# Substitutions in a nanobody directed at a GYD family protein

The site on this GYD family protein from *Cupriavidus* sp. USMAHM13 poses a problem of mixed chemistry. Acidic and basic helix residues lie beside strands bearing aromatic, aliphatic and polar groups, so a binder must cover nonpolar surface without stranding charges. All structures and outcomes described here come from computation, and none has been measured.

Target sequence: MPTFIMLTRLNPDAVRSPSGLEQLEREAMKRVRQECPDVKWLNSYAVLGPCDYLDVFTASDIETAARVSTLIRTFGHAQTEIWTATEWDRFKEIVRTLPGPG

Starting nanobody sequence: DVQLVESGGGLVQAGGSLRVSCAASGRTFRIYYMGWFRQAPGKEREFVAAIRWSDGITYYADSVKGRFTISRDSAKNTVYLQMNSLKPEDTAVYYCAAIIPFRFPSPRDLDDYDYWGQGTQVTVSS

Predicted structure:
Amino acid sequence: MPTFIMLTRLNPDAVRSPSGLEQLEREAMKRVRQECPDVKWLNSYAVLGPCDYLDVFTASDIETAARVSTLIRTFGHAQTEIWTATEWDRFKEIVRTLPGPG
Amino acid sequence: DVQLVESGGGLVQAGGSLRVSCAASGRTFRIYYMGWFRQAPGKEREFVAAIRWSDGITYYADSVKGRFTISRDSAKNTVYLQMNSLKPEDTAVYYCAAIIPFRFPSPRDLDDYDYWGQGTQVTVSS
């Protein structure tokens, strides 16, 4: 199954308390699990960078990844960005099949 | 991926004790919580107990608190549920489950568990 990385940035005005943030995120992710049950979540981090959360998951196709992203955005608290990713062993196979310079 | 295999289920008389175990294999370094759920015939799967892998903090359903003890052997990637003072209403299939890290994971919420075992039958006779 393809791997996706989801970057999430919280809207500045969406959450005003720590307990409110936790409750909102739990409700959003409950909805995602209900609507996208075949998604497998691999890693999740609260990060200190240009985004607030980084999550890694696998899904059957890009449409499923889009459903995840869109469901989270319908809660109005965050913006999301989805990257496709290739695991290292698979990428090494791709490189091995590339034509050489000679 | 994580695979979970339960063992130790069986038949026991009321008031007796039983210990079930769950061995994890695969990418076990991703496990954040391990827990036990149970499902009696005709009922919904319900939370029993959970343990946070990093520090061993435990959580129990009210119905089992004081009678059941969850513990772990991190070297063997195994979680145990010691069940004492068993009652007929404890009869159920007991499922091992694991949470990998996710936003605000809750050890009591069945929906937060990513991996599940096949279950082991525990039967308590009167």

Numbering is sequential along each chain and follows no antibody scheme. Each variant is made from, and compared with, the best design so far, called the template. The starting design has no reliably modelled binding mode.

## Phe104→Trp

Phe104, in the binder's CDR3, has no contacts that can be assigned. The variant is predicted to bind about as well as the template and is set aside. Trp104 lies against the target's Leu21, Glu22 and Glu25, with a hydrogen bond to Tyr53 and a backbone hydrogen bond to Arg26. These contacts do not explain the lack of gain.

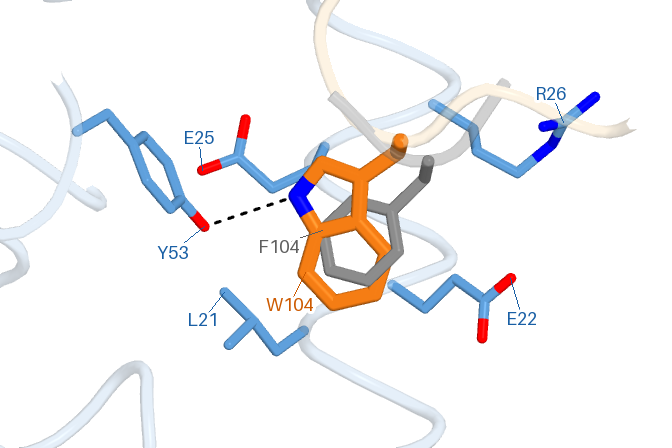
Phe104→Trp near the target's Leu21, Glu22, Glu25, Arg26 and Tyr53, with the old side chain gray, the new one orange and target residues blue. Throughout, dashed lines are the polar contacts of just the one model drawn; some don't hold up in repeat predictions, and the text doesn't count them.

## Arg103→Pro

The partners of Arg103, also in CDR3, are likewise undefined. With proline, the binder likely ranks below the template. Its placement remains uncertain, so contacts offer no explanation, although proline removes both a charge and a backbone hydrogen-bond donor.

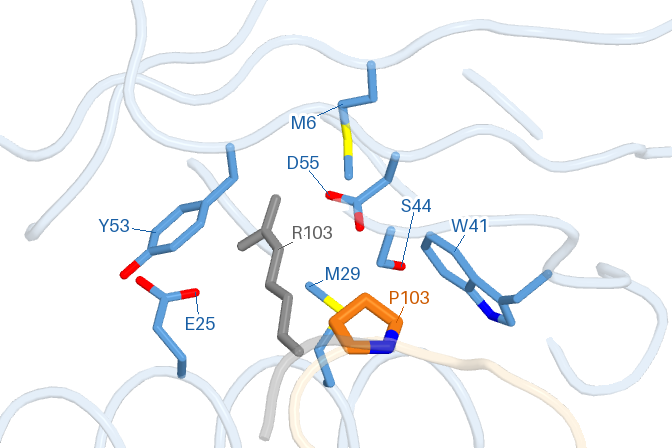
Arg103→Pro with the target's Glu25, Met29, Ser44, Tyr53 and Asp55.

## Arg30→Asn

Arg30 lies in the binder's CDR1, again without assignable contacts. Under this substitution, interaction with the target is predicted to be favored, and the variant becomes the template. Asn30 rests on the target's Leu42 and hydrogen-bonds to its backbone and to Asn43. A short, neutral amide may suit this strand better than a long cation.

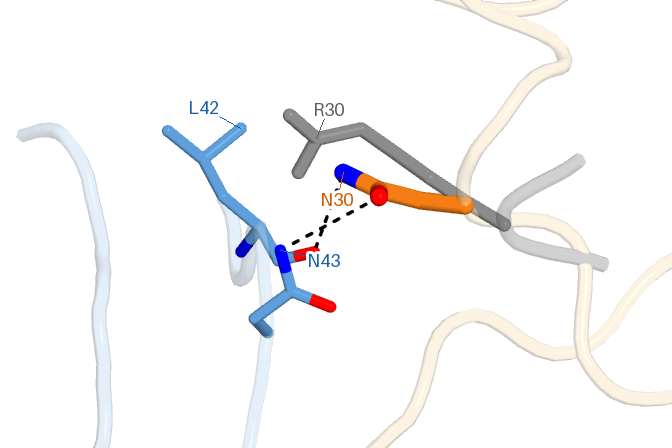
Arg30→Asn beside the target's Leu42 and Asn43.

## Phe102→Ile

In the new template, Phe102 of CDR3 lies against the target's Arg33. The binding outlook for isoleucine is likely neutral, and the template stands. Ile102 only grazes Arg33 and Ser44, suggesting that the phenyl ring contributes little at this stage.

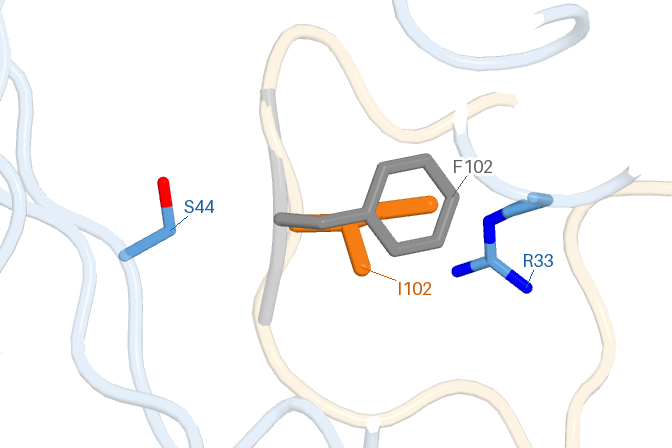
Phe102→Ile near the target's Arg33 and Ser44.

## Phe104→Trp alongside Asn30

Phe104 now contacts the target's Leu21, Glu22 and Glu25 and makes a backbone hydrogen bond to Arg26. Tryptophan is expected to make the binder bind no differently and is not adopted. It preserves these contacts and adds a hydrogen bond to Tyr53, which apparently counts for little alone.

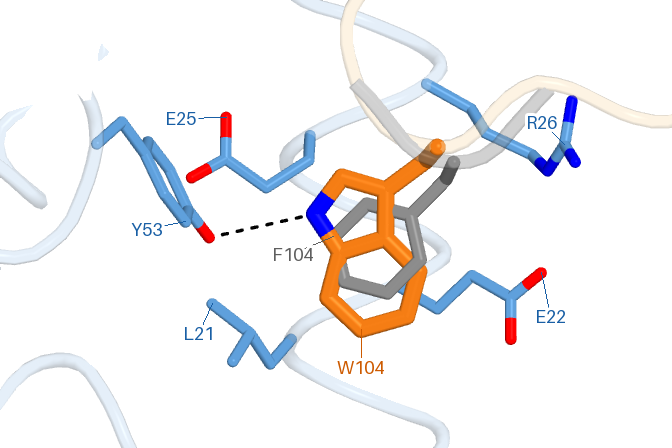
Phe104→Trp among the target's Leu21, Glu22, Glu25, Arg26 and Tyr53.

## Pro105→Ala

Pro105 of CDR3 makes no persistent contact with the target. Alanine gives a predicted regression from the template and is not kept. Ala105 brushes the target's Arg26, and binder Asp111 gains a salt bridge to target Lys30. Neither accounts for the decline, which may reflect a looser loop.

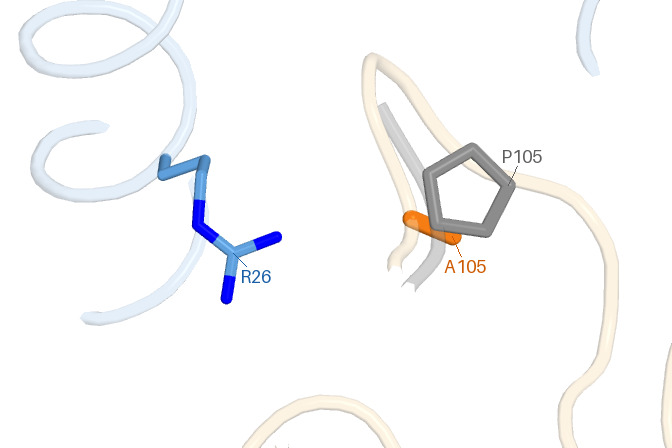
Pro105→Ala near the target's Arg26.

## Arg27→Lys/Phe104→Arg/Asp114→Ser

Arg27 of CDR1 rests on the target's Leu42, Phe104 covers the helix from Leu21 to Glu25, and Asp114 of CDR3 pairs with target Arg33. With these substitutions, the binder likely ranks far below the template, and no dependable binding mode remains. Losing the ring and the salt bridge could both matter, but their effects cannot be separated.

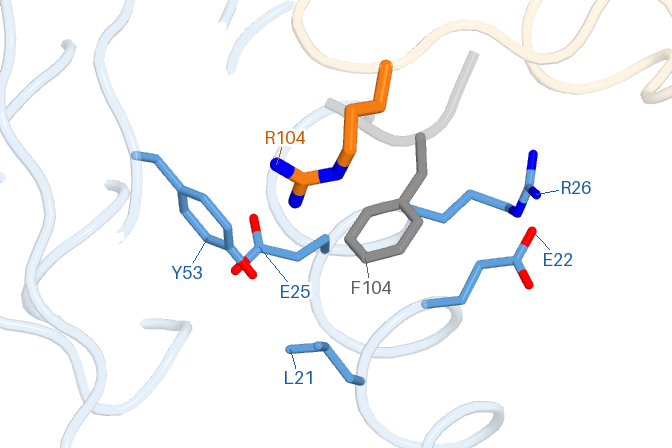
Phe104→Arg with the target's Leu21, Glu22, Glu25, Arg26 and Tyr53.

## Phe102→Arg

This substitution again replaces the ring lying against the target's Arg33. Interaction is predicted to be essentially unaffected, and the template is retained. Arg102 brings a like charge close to Arg33 without evident cost, which suggests that the position is loosely engaged in this template.

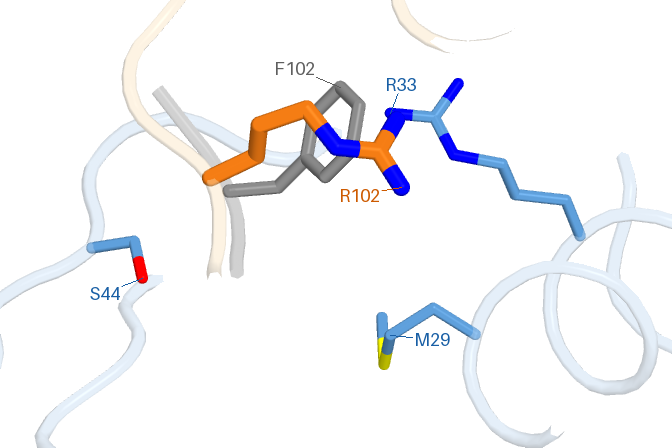
Phe102→Arg near the target's Met29, Arg33 and Ser44.

## Ile100→Gln/Phe102→Tyr/Phe104→Trp

Within CDR3, Ile100 contacts the target's Trp41 and Leu42, Phe102 its Arg33, and Phe104 its Leu21, Glu22, Glu25 and Arg26. The binding outlook is likely positive, and all three substitutions enter the template.

Gln100 lies on Trp41 and hydrogen-bonds to its backbone. Tyr102 reaches Met29 and Trp41 as well as Arg33. Trp104 keeps the helix packing and adds packing and a hydrogen bond with Tyr53, although the bond to Arg26 disappears. Elsewhere, binder Pro101 settles onto Trp41 and Leu42, binder Arg103 gains a backbone hydrogen bond to Ser44, and binder Asn30 loses its bond to Leu42.

CDR3 appears to seat more fully across helix and strand. No single substitution can be credited, and Trp104 alone is predicted to be neutral.

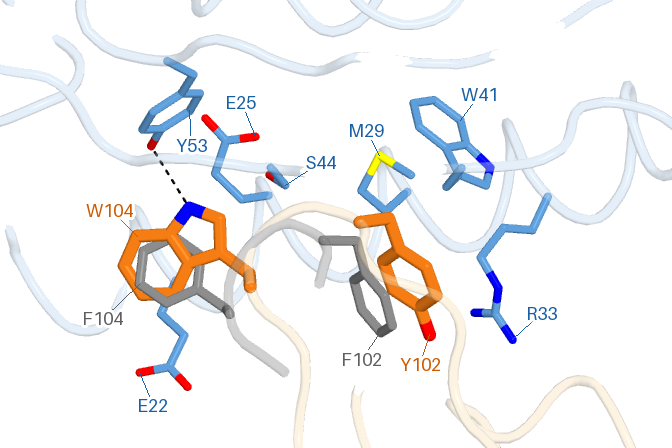
Phe102→Tyr and Phe104→Trp with the target's Glu25, Met29, Arg33, Trp41 and Tyr53.

## Pro101→Phe/Arg103→Leu/Asp112→Glu

Pro101 lies along the target's Trp41, Leu42 and Asn43, and Asp112 of CDR3 pairs with target Arg26. Arg103 forms salt bridges with the target's Glu25 and Asp55, hydrogen-bonds to Thr8 and, through backbone, Ser44, and lies against Thr8, Met29 and Tyr53.

The substitutions are expected to make the binder bind much worse, and it can no longer be placed reliably. Leucine cannot compensate the acidic pair, a plausible cause, though the other changes may contribute.

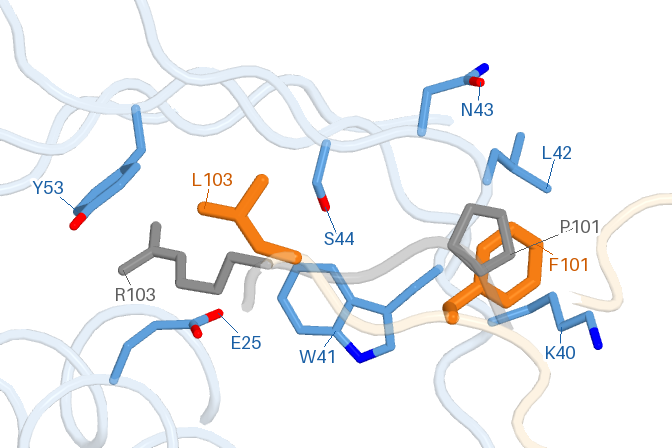
Pro101→Phe and Arg103→Leu with the target's Glu25, Trp41, Leu42, Asn43 and Tyr53.

## Asn30→Gly/Pro101→Gly/Asp112→Trp

Binder Asn30 now only skims the target's Lys40, Trp41 and Leu42, while Pro101 lies on the strand and Asp112 pairs with Arg26. The variant is a large predicted regression, with no well-defined complex. Added flexibility from the glycines and loss of the salt bridge are both possible causes.

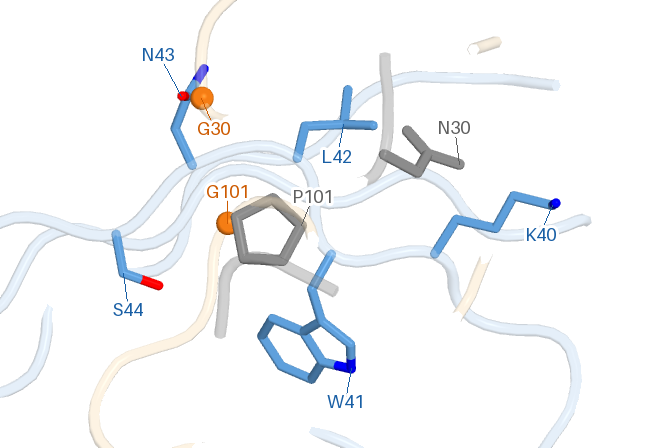
Asn30→Gly and Pro101→Gly along the target's Lys40 to Ser44.

## Asn30→Ser/Tyr102→Phe/Tyr115→Val

Binder Asn30 and Tyr115 of CDR3 make only glancing contacts around the target's Lys40, whereas Tyr102 engages its Met29, Arg33 and Trp41. With these substitutions, the binder likely ranks far below the template, and its position becomes uncertain. The Tyr102 hydroxyl may matter, but so may the other residues' support of the loops.

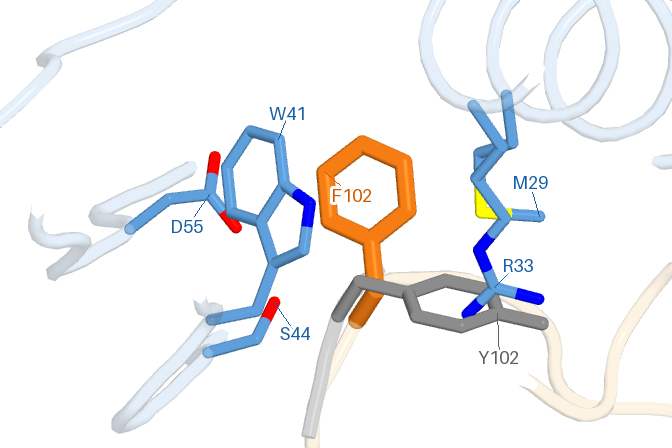
Tyr102→Phe near the target's Met29, Arg33 and Trp41.

## Tyr102→Gln

Here only Tyr102, which rests against the target's Met29, Arg33 and Trp41, is replaced. Interaction is predicted to be strongly disfavored. Gln102 hydrogen-bonds to Arg33 but does not reproduce the ring's packing, and binder Pro101 loses contact with Trp41. The position tolerates isoleucine and arginine in the earlier template, so the ring seems to matter once the loop adopts its present seating.

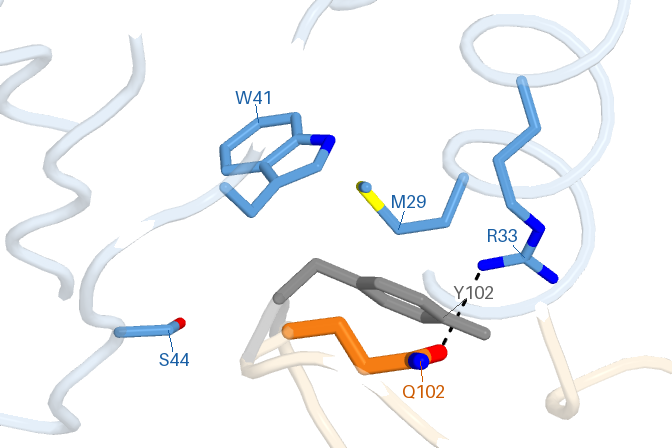
Tyr102→Gln with the target's Met29, Arg33, Trp41 and Ser44.

## Tyr102→Trp/Arg103→Gln/Asp112→Trp

These substitutions replace the ring beside the target's Trp41, the cation paired with its Glu25 and Asp55, and an acid paired with its Arg26. The binding outlook is likely strongly negative, and no credible placement emerges. Neutralizing both charges probably contributes, and the larger rings may not fit.

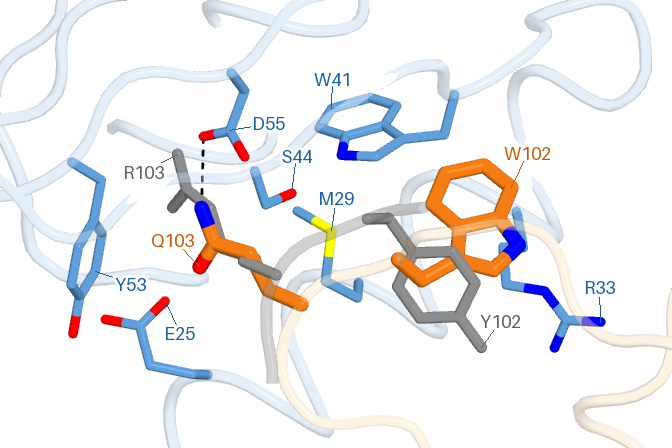
Tyr102→Trp and Arg103→Gln with the target's Glu25, Met29, Arg33, Trp41 and Asp55.

## Pro101→Arg/Tyr102→Trp/Asp109→Gly

Pro101 and Tyr102 both contact the target's Trp41, and Asp109 of CDR3 lies against target Arg26 and forms a salt bridge with it. The substitutions are expected to make the binder bind much worse, and its binding mode is unresolved. Crowding at the strand or the lost charge pair could be responsible.

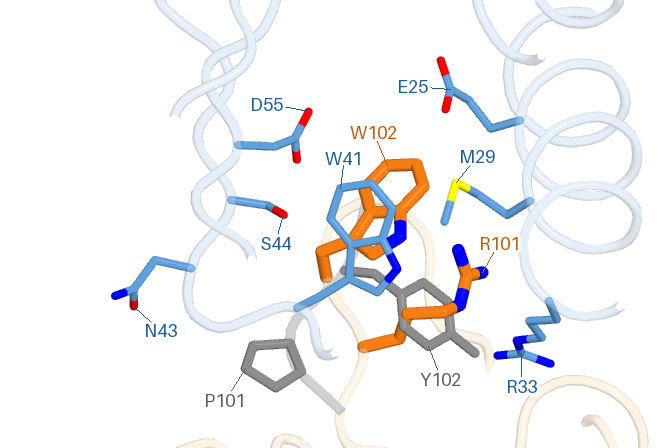
Pro101→Arg and Tyr102→Trp with the target's Met29, Arg33, Trp41 and Asn43.

## Pro105→Ala alongside Gln100, Tyr102 and Trp104

Pro105 still has no lasting contact with the target. Alanine gives a predicted improvement on the template and is carried forward. Ala105 also lacks a steady partner, but binder Tyr102 gains a hydrogen bond to target Arg33. Backbone freedom may let the remodelled loop settle, whereas the same substitution is predicted to be harmful in the earlier template.

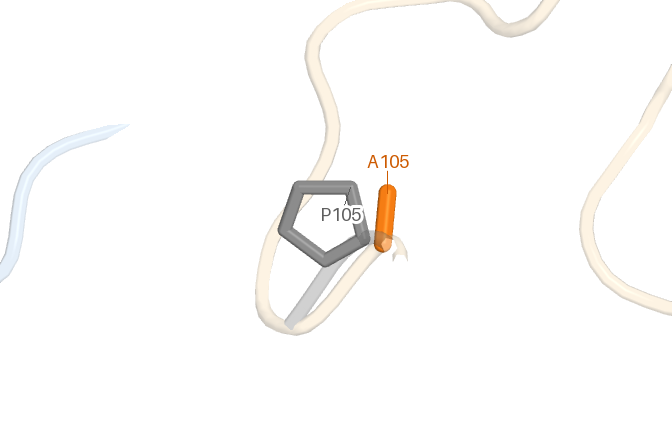
Pro105→Ala, with no target residue close enough to be drawn.

## The resulting design

The best design carries Arg30→Asn/Ile100→Gln/Phe102→Tyr/Phe104→Trp/Pro105→Ala. It is predicted to bind far better than the starting nanobody, with moderate confidence in the modelled interface.

Final sequence: DVQLVESGGGLVQAGGSLRVSCAASGRTFNIYYMGWFRQAPGKEREFVAAIRWSDGITYYADSVKGRFTISRDSAKNTVYLQMNSLKPEDTAVYYCAAIQPYRWASPRDLDDYDYWGQGTQVTVSS

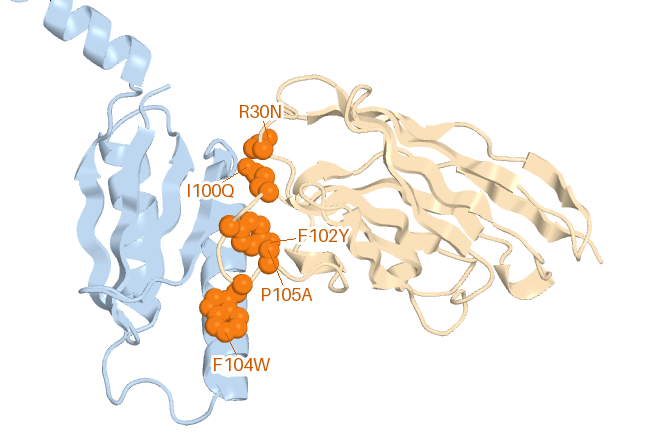
The final complex, with the target pale blue, the binder pale orange and side chains that differ from the start as orange spheres.

## What the target asks of a binder

The predictions favor an interface carried by CDR3. Gln100 and Pro101 supply an amide and a compact ring against the target's strand around Trp41. Tyr102 provides a hydrogen-bonding aromatic against the target's Met29, Arg33 and Trp41. Arg103 offers a long cation to its Glu25 and Asp55, and Trp104 spreads a ring over its Leu21, Glu22 and Glu25.

Binder acids meet the basic side of the helix: Asp109 and Asp112 pair with Arg26, Asp111 with Lys30, and Asp114 with Arg33. At the periphery, binder Phe29 rests on target Leu42 and framework Asp1 pairs with target Lys40. Asparagine is preferred to arginine at binder position 30, and alanine at 105 helps only in the remodelled loop.

The predictions argue against glutamine in place of Tyr102 and proline in place of Arg103. They also disfavor replacing Pro101, putting arginine at 104 or removing the paired charges, although that evidence comes mostly from combined substitutions.